# Side-chain replacements in a minibinder against a cyclophilin-like protein

The target is a cyclophilin-like domain-containing protein from Bacillaceae.

Target sequence: MENVKIKLTFNTEEVIVNMYDNSASRDFLAQLPLTVTLEDYIEKEKISILGEKLSVDTVTAESQSQRGDFAYYSPWGNIAIFYEGLADSTSDLIILGEIETGKETYESIQADFTVHILALF

Starting binder sequence: GSYNRALGIRVDVIKKSKKTKRIGIMIAFESDYDFTKDELRRIARAVYRKNGLDAGKIKVKIRGNRVMIRAIVPDVYIDVKKIKDDVFRELQ

Predicted starting complex, target first:
Amino acid sequence: MENVKIKLTFNTEEVIVNMYDNSASRDFLAQLPLTVTLEDYIEKEKISILGEKLSVDTVTAESQSQRGDFAYYSPWGNIAIFYEGLADSTSDLIILGEIETGKETYESIQADFTVHILALF
Amino acid sequence: GSYNRALGIRVDVIKKSKKTKRIGIMIAFESDYDFTKDELRRIARAVYRKNGLDAGKIKVKIRGNRVMIRAIVPDVYIDVKKIKDDVFRELQ
């Protein structure tokens, strides 16, 4: 399957993500386009709860994250974009992709903000 | 009670700064139970003590059904899985 990119847009900014190919990323792509509100979590990531959970049956979870990871946390059903990594975590994150460009655009935003998410073919 | 009051307990370790010798611990979970902030502080303090952590101020934020508990502790090894298990047990 070809690698797919998605675009997050907000205000005048743009974030491009290279999507991995797994069951969760495919389910996420099938929900696009989306408009979601991102909120800051612990000054390391921006998160939003999805309306529909993703299928994680065939996906290996990770216990750490890095700046630029685009991930999903199944127990809460949220997506996350990381602007700094976690030193350690019990979170079993499913990595959906990695940010190609625009990592710096959202890290200083403390308030909730709305993004529009589109697939790029 | 005899039922799970927390869904998706997540424990995160956050380095504050290389200069401060302090680290942050975040405990977060979703719950339909109406915890008070005081109850959550008492639970967190018990968990930190069981793990040998000297936590100062414990901040609690509740947003909808998501509970978030943050503390700053000395920069020591943190067994996040044990903390998660201890939180689960304290909520029984």

All the complexes described here are computed models, and the binding outcomes drawn from them are predictions, not measurements.

## Asp12Ala/Arg66Tyr/Lys84His

Under Asp12Ala/Arg66Tyr/Lys84His, the interface is predicted to become weaker than in the starting design. Originally, Asp12 hydrogen-bonds to target Tyr41 and Ser89, while Arg66 and Lys84 rest against target Trp76 and Thr90, respectively. Alanine cannot supply those hydrogen bonds, but the variant has no reliable placement, so the cause stays uncertain.

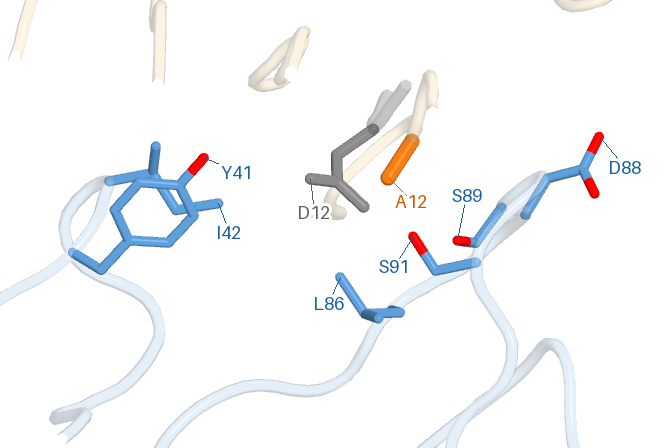
Asp12Ala near target Tyr41 and Ser89, with the old side chain gray, the new one orange and target residues blue. Dashes in these pictures mark polar contacts in a single prediction; the text follows the consensus of the predictions, so the two can differ.

## Ile14Val/Phe29Leu

Ile14Val/Phe29Leu appears detrimental to predicted binding, and the starting design stays. Ile14, on the binder's first strand, lies against target Ile42 and Lys44, whereas Phe29 only grazes target Trp76. Both side chains shrink, but the modelled complex is too uncertain to show which change matters.

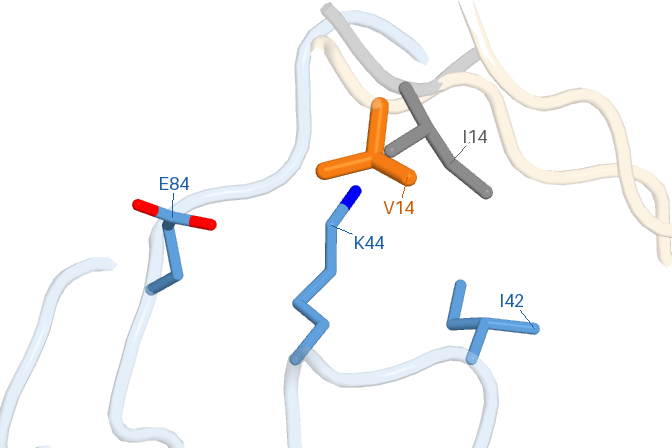
Ile14Val beside target Ile42 and Lys44.

## Val80Leu

It would seem that Val80Leu leaves predicted affinity much higher, making this the best design so far. On the binder's second helix, valine touches target Asp88 and Thr90; leucine meets Asp88 and Ser89 in the same loop. Its extra reach may reseat the binder, since Lys16 gains a salt bridge to target Asp88 and the Leu7 backbone bonds to target Trp76, although some packing on target Tyr41 is lost.

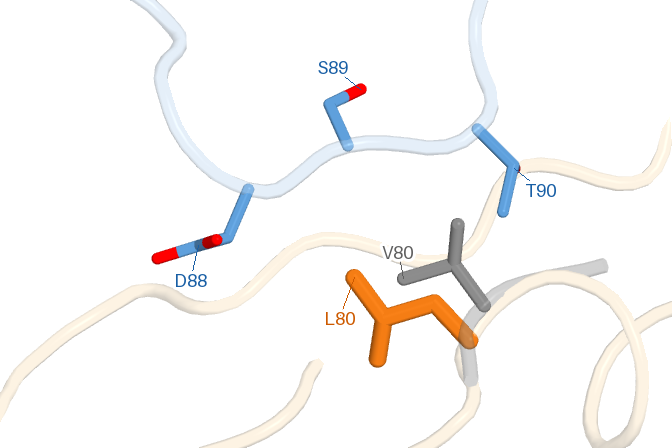
Val80Leu against target Asp88, Ser89 and Thr90.

## Arg10Glu/Ala28Thr/Glu30Leu

The binder, now carrying Leu80, is altered by Arg10Glu/Ala28Thr/Glu30Leu. Its predicted grip is greatly loosened. All three original residues touch target Trp76, and Arg10 also contacts target Tyr41 and Tyr73 and pairs with Glu45. No dependable arrangement emerges, but reversing the charge beside that glutamate is a plausible cost.

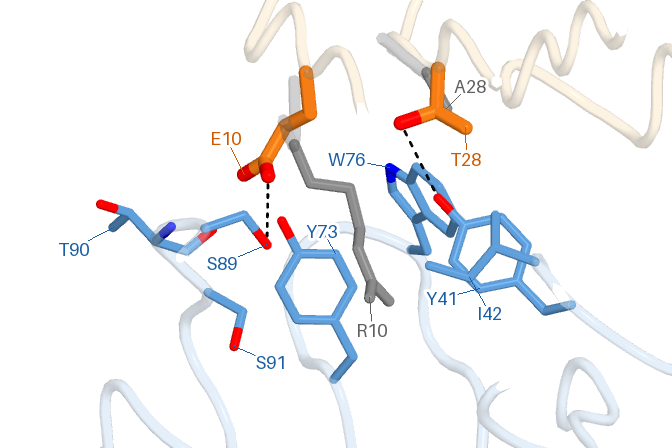
Arg10Glu and Ala28Thr among target Tyr41, Tyr73 and Trp76.

## Arg66Tyr

With Arg66Tyr alone, the interface is expected to become much weaker. Arg66, on the binder's fourth strand, both leans on target Trp76 and forms a salt bridge with target Glu39. Tyrosine keeps the tryptophan contact and reaches target Ile49, but has no charge. The added packing apparently cannot make up for the ion pair.

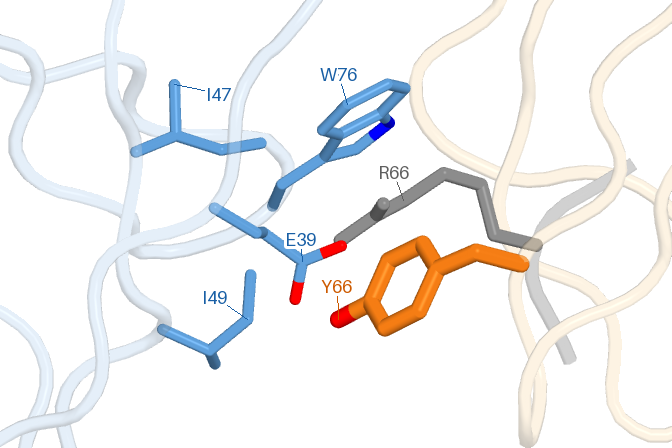
Arg66Tyr with target Glu39, Ile49 and Trp76.

## Arg10Tyr/Leu80Lys/Lys84Arg

Arg10Tyr/Leu80Lys/Lys84Arg appears highly detrimental to modelled binding. Tyrosine cannot reproduce Arg10's salt bridge to target Glu45, lysine puts a charge where Leu80 meets the target loop, and arginine enlarges the residue beside target Thr90. Any of these could contribute, and the variant cannot be positioned with confidence.

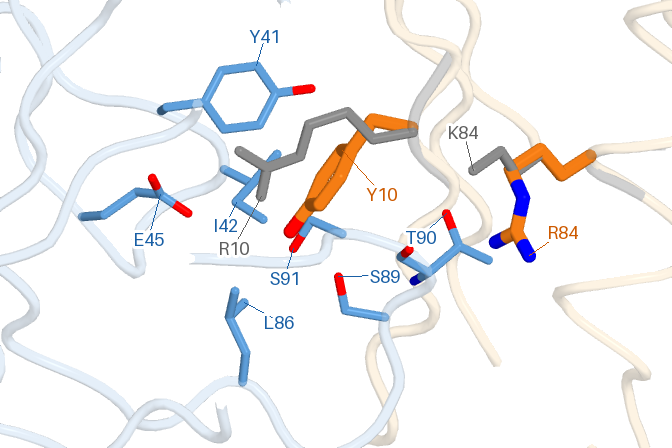
Arg10Tyr and Lys84Arg, overlaid on the earlier design's pose, near target Tyr41, Glu45 and Thr90.

## Asp12Asn/Lys16His

Asp12Asn/Lys16His would seem to leave computed affinity much lower. Asn12 hydrogen-bonds to target Tyr41 and Asp88 instead of Ser89, and His16 gives up the lysine's salt bridge to Asp88. Binder Val11 also loses its backbone pairing with target Thr90, suggesting that the first strand shifts along the target loop.

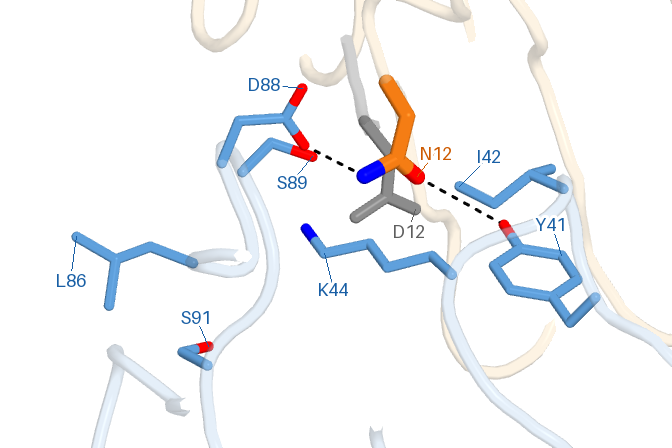
Asp12Asn among target Tyr41, Asp88 and Ser89.

## Glu30Leu/Met68Glu

The binder receives Glu30Leu/Met68Glu. Its predicted grip tightens, and both replacements join Leu80 in the best design so far. Leu30 touches target Trp76 as the glutamate did, but offers the indole a nonpolar partner. Position 68 only brushes target Tyr41 before and after, while binder Arg70 gains a salt bridge to target Glu43. Either replacement could be responsible.

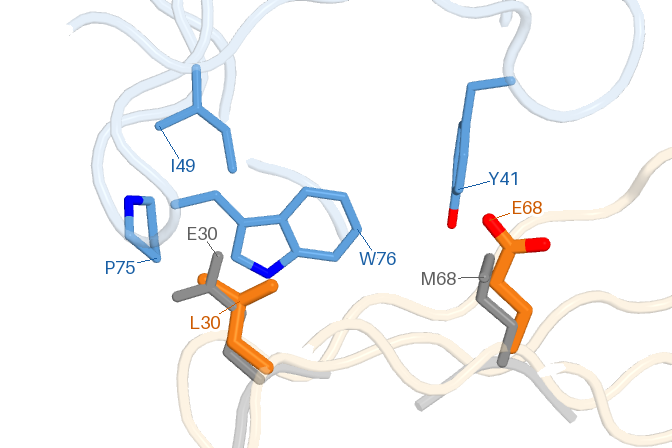
Glu30Leu and Met68Glu near target Trp76 and Tyr41.

## Arg63Lys

Under Arg63Lys, the modelled interface becomes neither stronger nor weaker, and the variant is set aside. From the binder's third strand, either side chain bridges to target Glu39 and Asp112, so a flexible positive charge seems sufficient here.

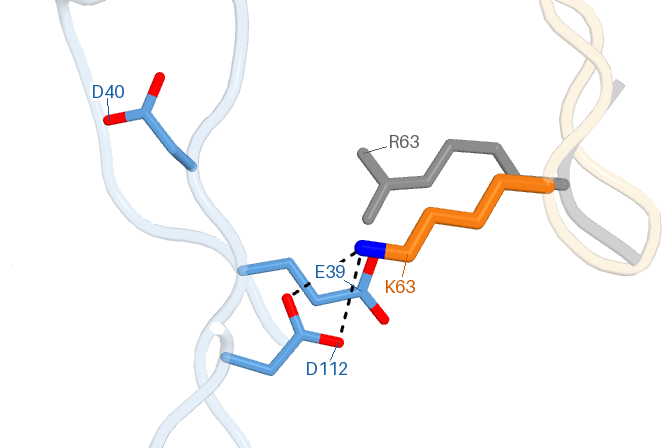
Arg63Lys with target Glu39, Asp40 and Asp112.

## Ile14Val/Met26Asn

Ile14Val/Met26Asn appears inconsequential for predicted binding and is not adopted. Both positions still touch target Ile42. Val14 loses a backbone hydrogen bond to target Lys44, while Asn26 exchanges methionine's packing against target Tyr41 for a hydrogen bond. The effects may cancel, or both may be small.

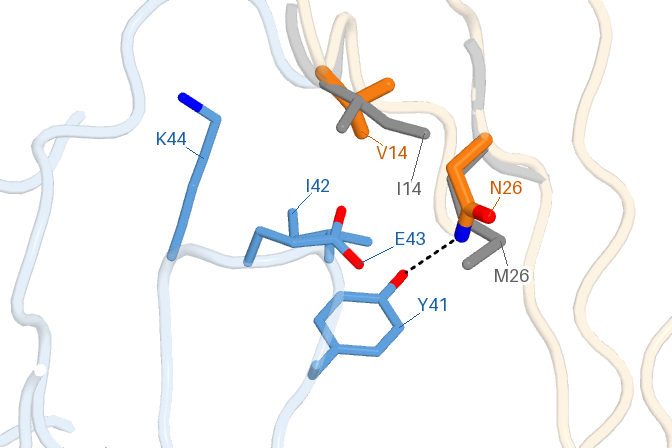
Met26Asn and Ile14Val beside target Tyr41, Ile42 and Lys44.

## Phe29Ile/Leu80Val/Lys84Ala

It would seem that Phe29Ile/Leu80Val/Lys84Ala leaves predicted affinity far lower. Ile29 makes no lasting target contact, Val80 shifts from target Asp88 toward Thr90, and Ala84 scarcely reaches that threonine. The binder's Gly8 backbone also lets go of target Tyr73 and Trp76. Undoing the earlier gain at position 80 probably contributes, though it is not isolated here.

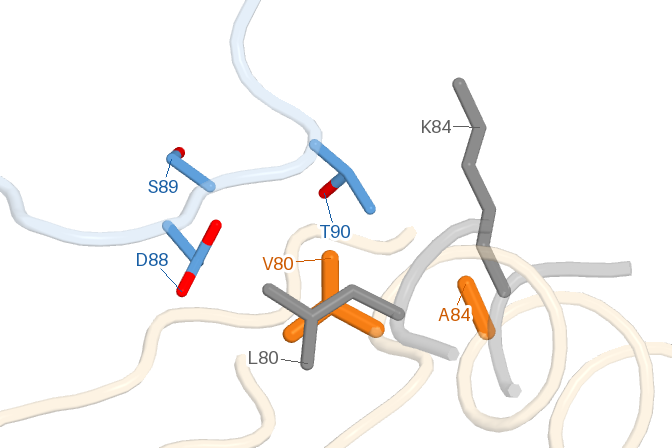
Leu80Val and Lys84Ala along target Asp88, Ser89 and Thr90.

## Arg66Phe/Leu80Ile

Arg66Phe/Leu80Ile is introduced, and the binder's computed grip loosens sharply. Phe66 settles against target Tyr41, Ile47 and Trp76 but, like tyrosine, forfeits the salt bridge to Glu39. Ile80 has no persistent contact with the target, hinting that branching close to the backbone suits this site less than leucine's shape does.

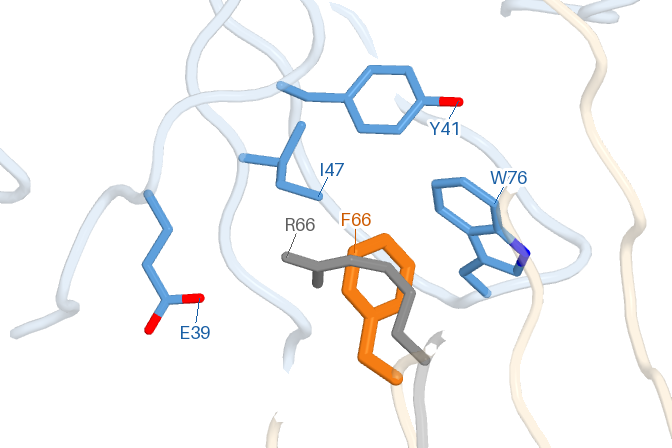
Arg66Phe among target Glu39, Tyr41, Ile47 and Trp76.

## Met26His/Ala28Leu/Arg70Tyr

Under Met26His/Ala28Leu/Arg70Tyr, the interface is predicted to become far weaker. Positions 26 and 28 both lose target Tyr41, and Tyr70 trades the salt bridge with target Glu43 for contact with Ile42. Binder Arg10 also comes away from target Tyr41 and Trp76, perhaps crowded by the larger Leu28.

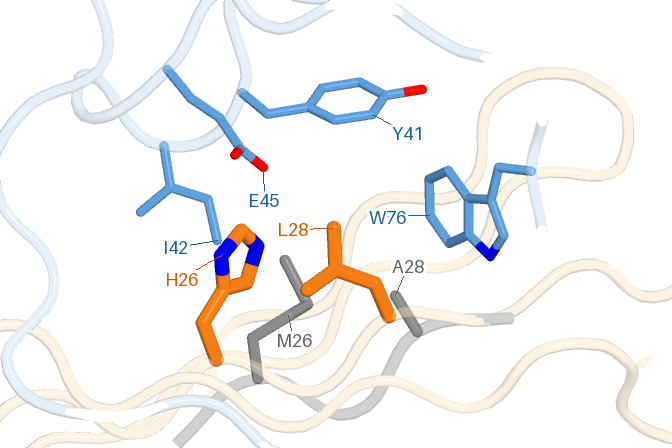
Met26His and Ala28Leu near target Tyr41, Ile42 and Trp76.

## Met26Asn/Ala28Gly/Arg63Lys

Met26Asn/Ala28Gly/Arg63Lys appears beneficial to predicted binding, and all three enter the best design so far. Asn26 hydrogen-bonds to target Tyr41, Lys63 preserves the arginine's salt bridges, and Gly28 largely withdraws from target Tyr41 and Trp76. Binder Arg66 and Glu68 now close in on Tyr41, possibly using the vacated space. Asn26 and Lys63 each appeared in neutral variants, which makes glycine interesting, but it is never tested alone.

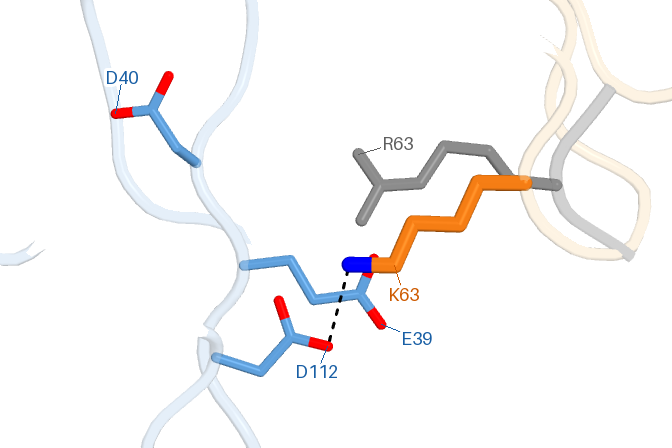
Arg63Lys beside target Glu39 and Asp112.

## Arg10Gln/Arg66Gln

Arg10Gln/Arg66Gln would seem to leave expected affinity much lower. Both arginines lie against target Tyr41 and Trp76, with Arg10 pairing with target Glu45 and Arg66 with Glu39. Glutamine is polar but shorter and uncharged, so it probably fills neither role well, though no trustworthy binding geometry is available to check.

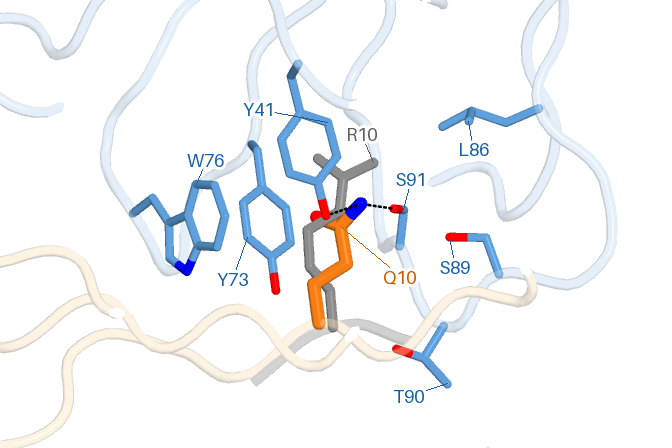
Arg10Gln among target Tyr41, Tyr73 and Trp76.

## Val13Lys/Asn26Met

The binder is altered by Val13Lys/Asn26Met, and its modelled grip is loosened. Lys13 keeps valine's backbone pairing with target Asp88 and adds a salt bridge, but binder Lys16 loses its own bridge to that residue, so the new charge may merely displace the old. Met26 retains target Ile42 while giving up the hydrogen bond to Tyr41.

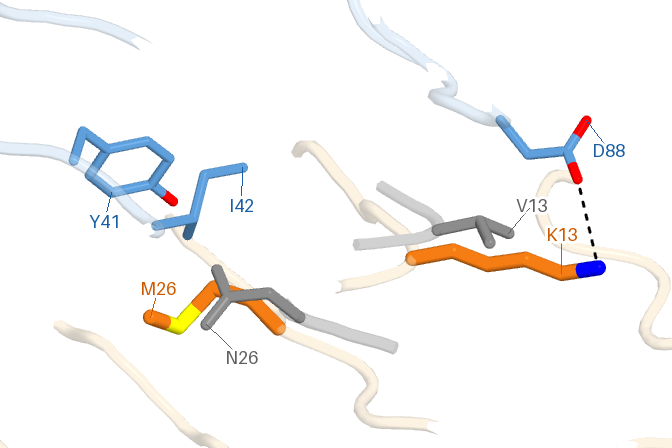
Val13Lys and Asn26Met with target Tyr41, Ile42 and Asp88.

## Ile14Met

With Ile14Met, the interface is expected to become weaker. Methionine touches target Ile42 and Lys44, but the backbone hydrogen bond to Lys44 disappears, as does the bridge from binder Lys16 to target Asp88. A beta-branched residue may hold this strand in shape better, consistent with valine being tolerated alongside Asn26.

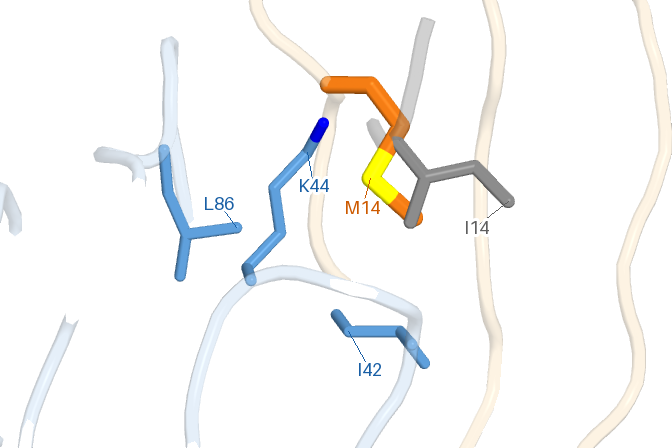
Ile14Met beside target Ile42, Lys44 and Leu86.

## Glu68Tyr

Glu68Tyr appears strongly detrimental to computed binding. Either side chain contacts target Tyr41, but with tyrosine present, binder Arg66 loses that ring and the Leu7 backbone loses its bond to target Trp76. The bulky aromatic may disturb its neighbours, although the contacts only partly explain so large a drop.

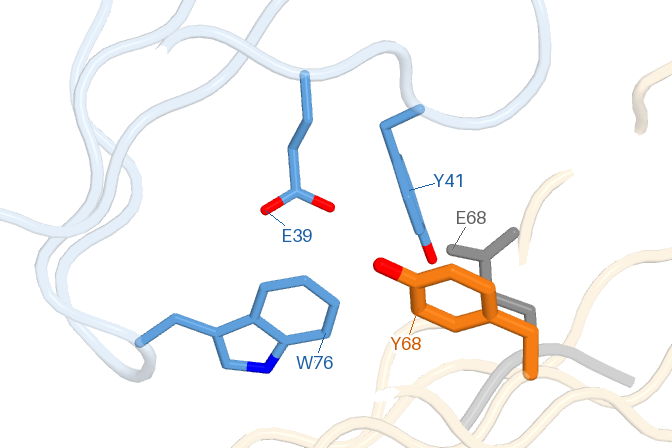
Glu68Tyr near target Glu39, Tyr41 and Trp76.

## Asp12Glu/Leu30Pro

It would seem that Asp12Glu/Leu30Pro leaves predicted affinity far lower. The longer Glu12 hydrogen-bonds to target Tyr41 and Ser91 instead of Ser89, and Pro30 abandons target Trp76. Proline lacks a backbone NH and may distort the second strand. Binder Leu7 and Gly8 also lose backbone bonds to target Trp76 and Tyr73, respectively.

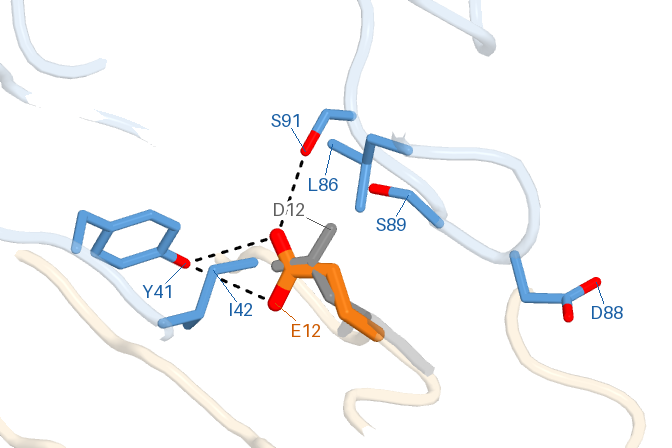
Asp12Glu among target Tyr41, Ser89 and Ser91.

## The resulting design and what the target favors

The best design overall carries Met26Asn/Ala28Gly/Glu30Leu/Arg63Lys/Met68Glu/Val80Leu. It is predicted to bind much better than the starting design, with a confidently modelled interface.

Final sequence: GSYNRALGIRVDVIKKSKKTKRIGINIGFLSDYDFTKDELRRIARAVYRKNGLDAGKIKVKIKGNRVEIRAIVPDVYIDLKKIKDDVFRELQ

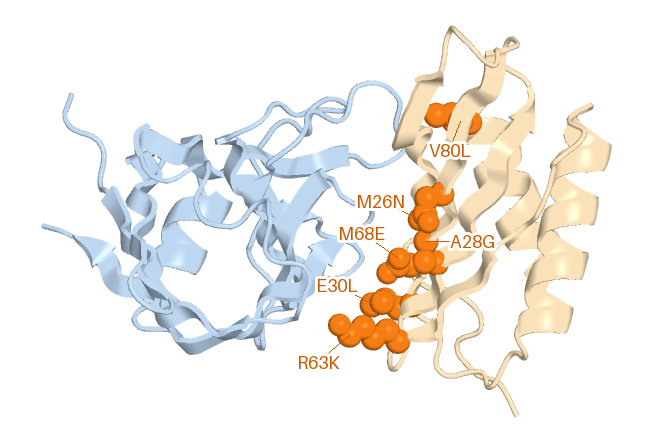
The whole final complex, with the target pale blue, the binder pale orange and side chains that differ from the start as orange spheres.

The predictions favor a binder whose first strand pairs, through the backbones of Val11 and Val13, with target Thr90 and Asp88, while the preceding loop bonds to target Tyr73 and Trp76. Binder Asp12, Ile14 and Lys16 support that strand, and leucine at position 80 gives the clearest single gain.

Around target Tyr41 and Trp76, the models prefer arginines at binder positions 10 and 66, combining ring contact with salt bridges to target Glu45 and Glu39. Either lysine or arginine serves at position 63. Binder Asn26, Gly28, Leu30 and Glu68 fit this surface too, though their gains come only in combinations.

The predictions argue against aromatics at binder positions 66 and 68 and methionine at 14. On the less direct evidence of combined replacements, they also discourage removing the charge at 10, 16 or 70, changing Asp12 or Leu80, adding bulk at 28, and placing proline at 30.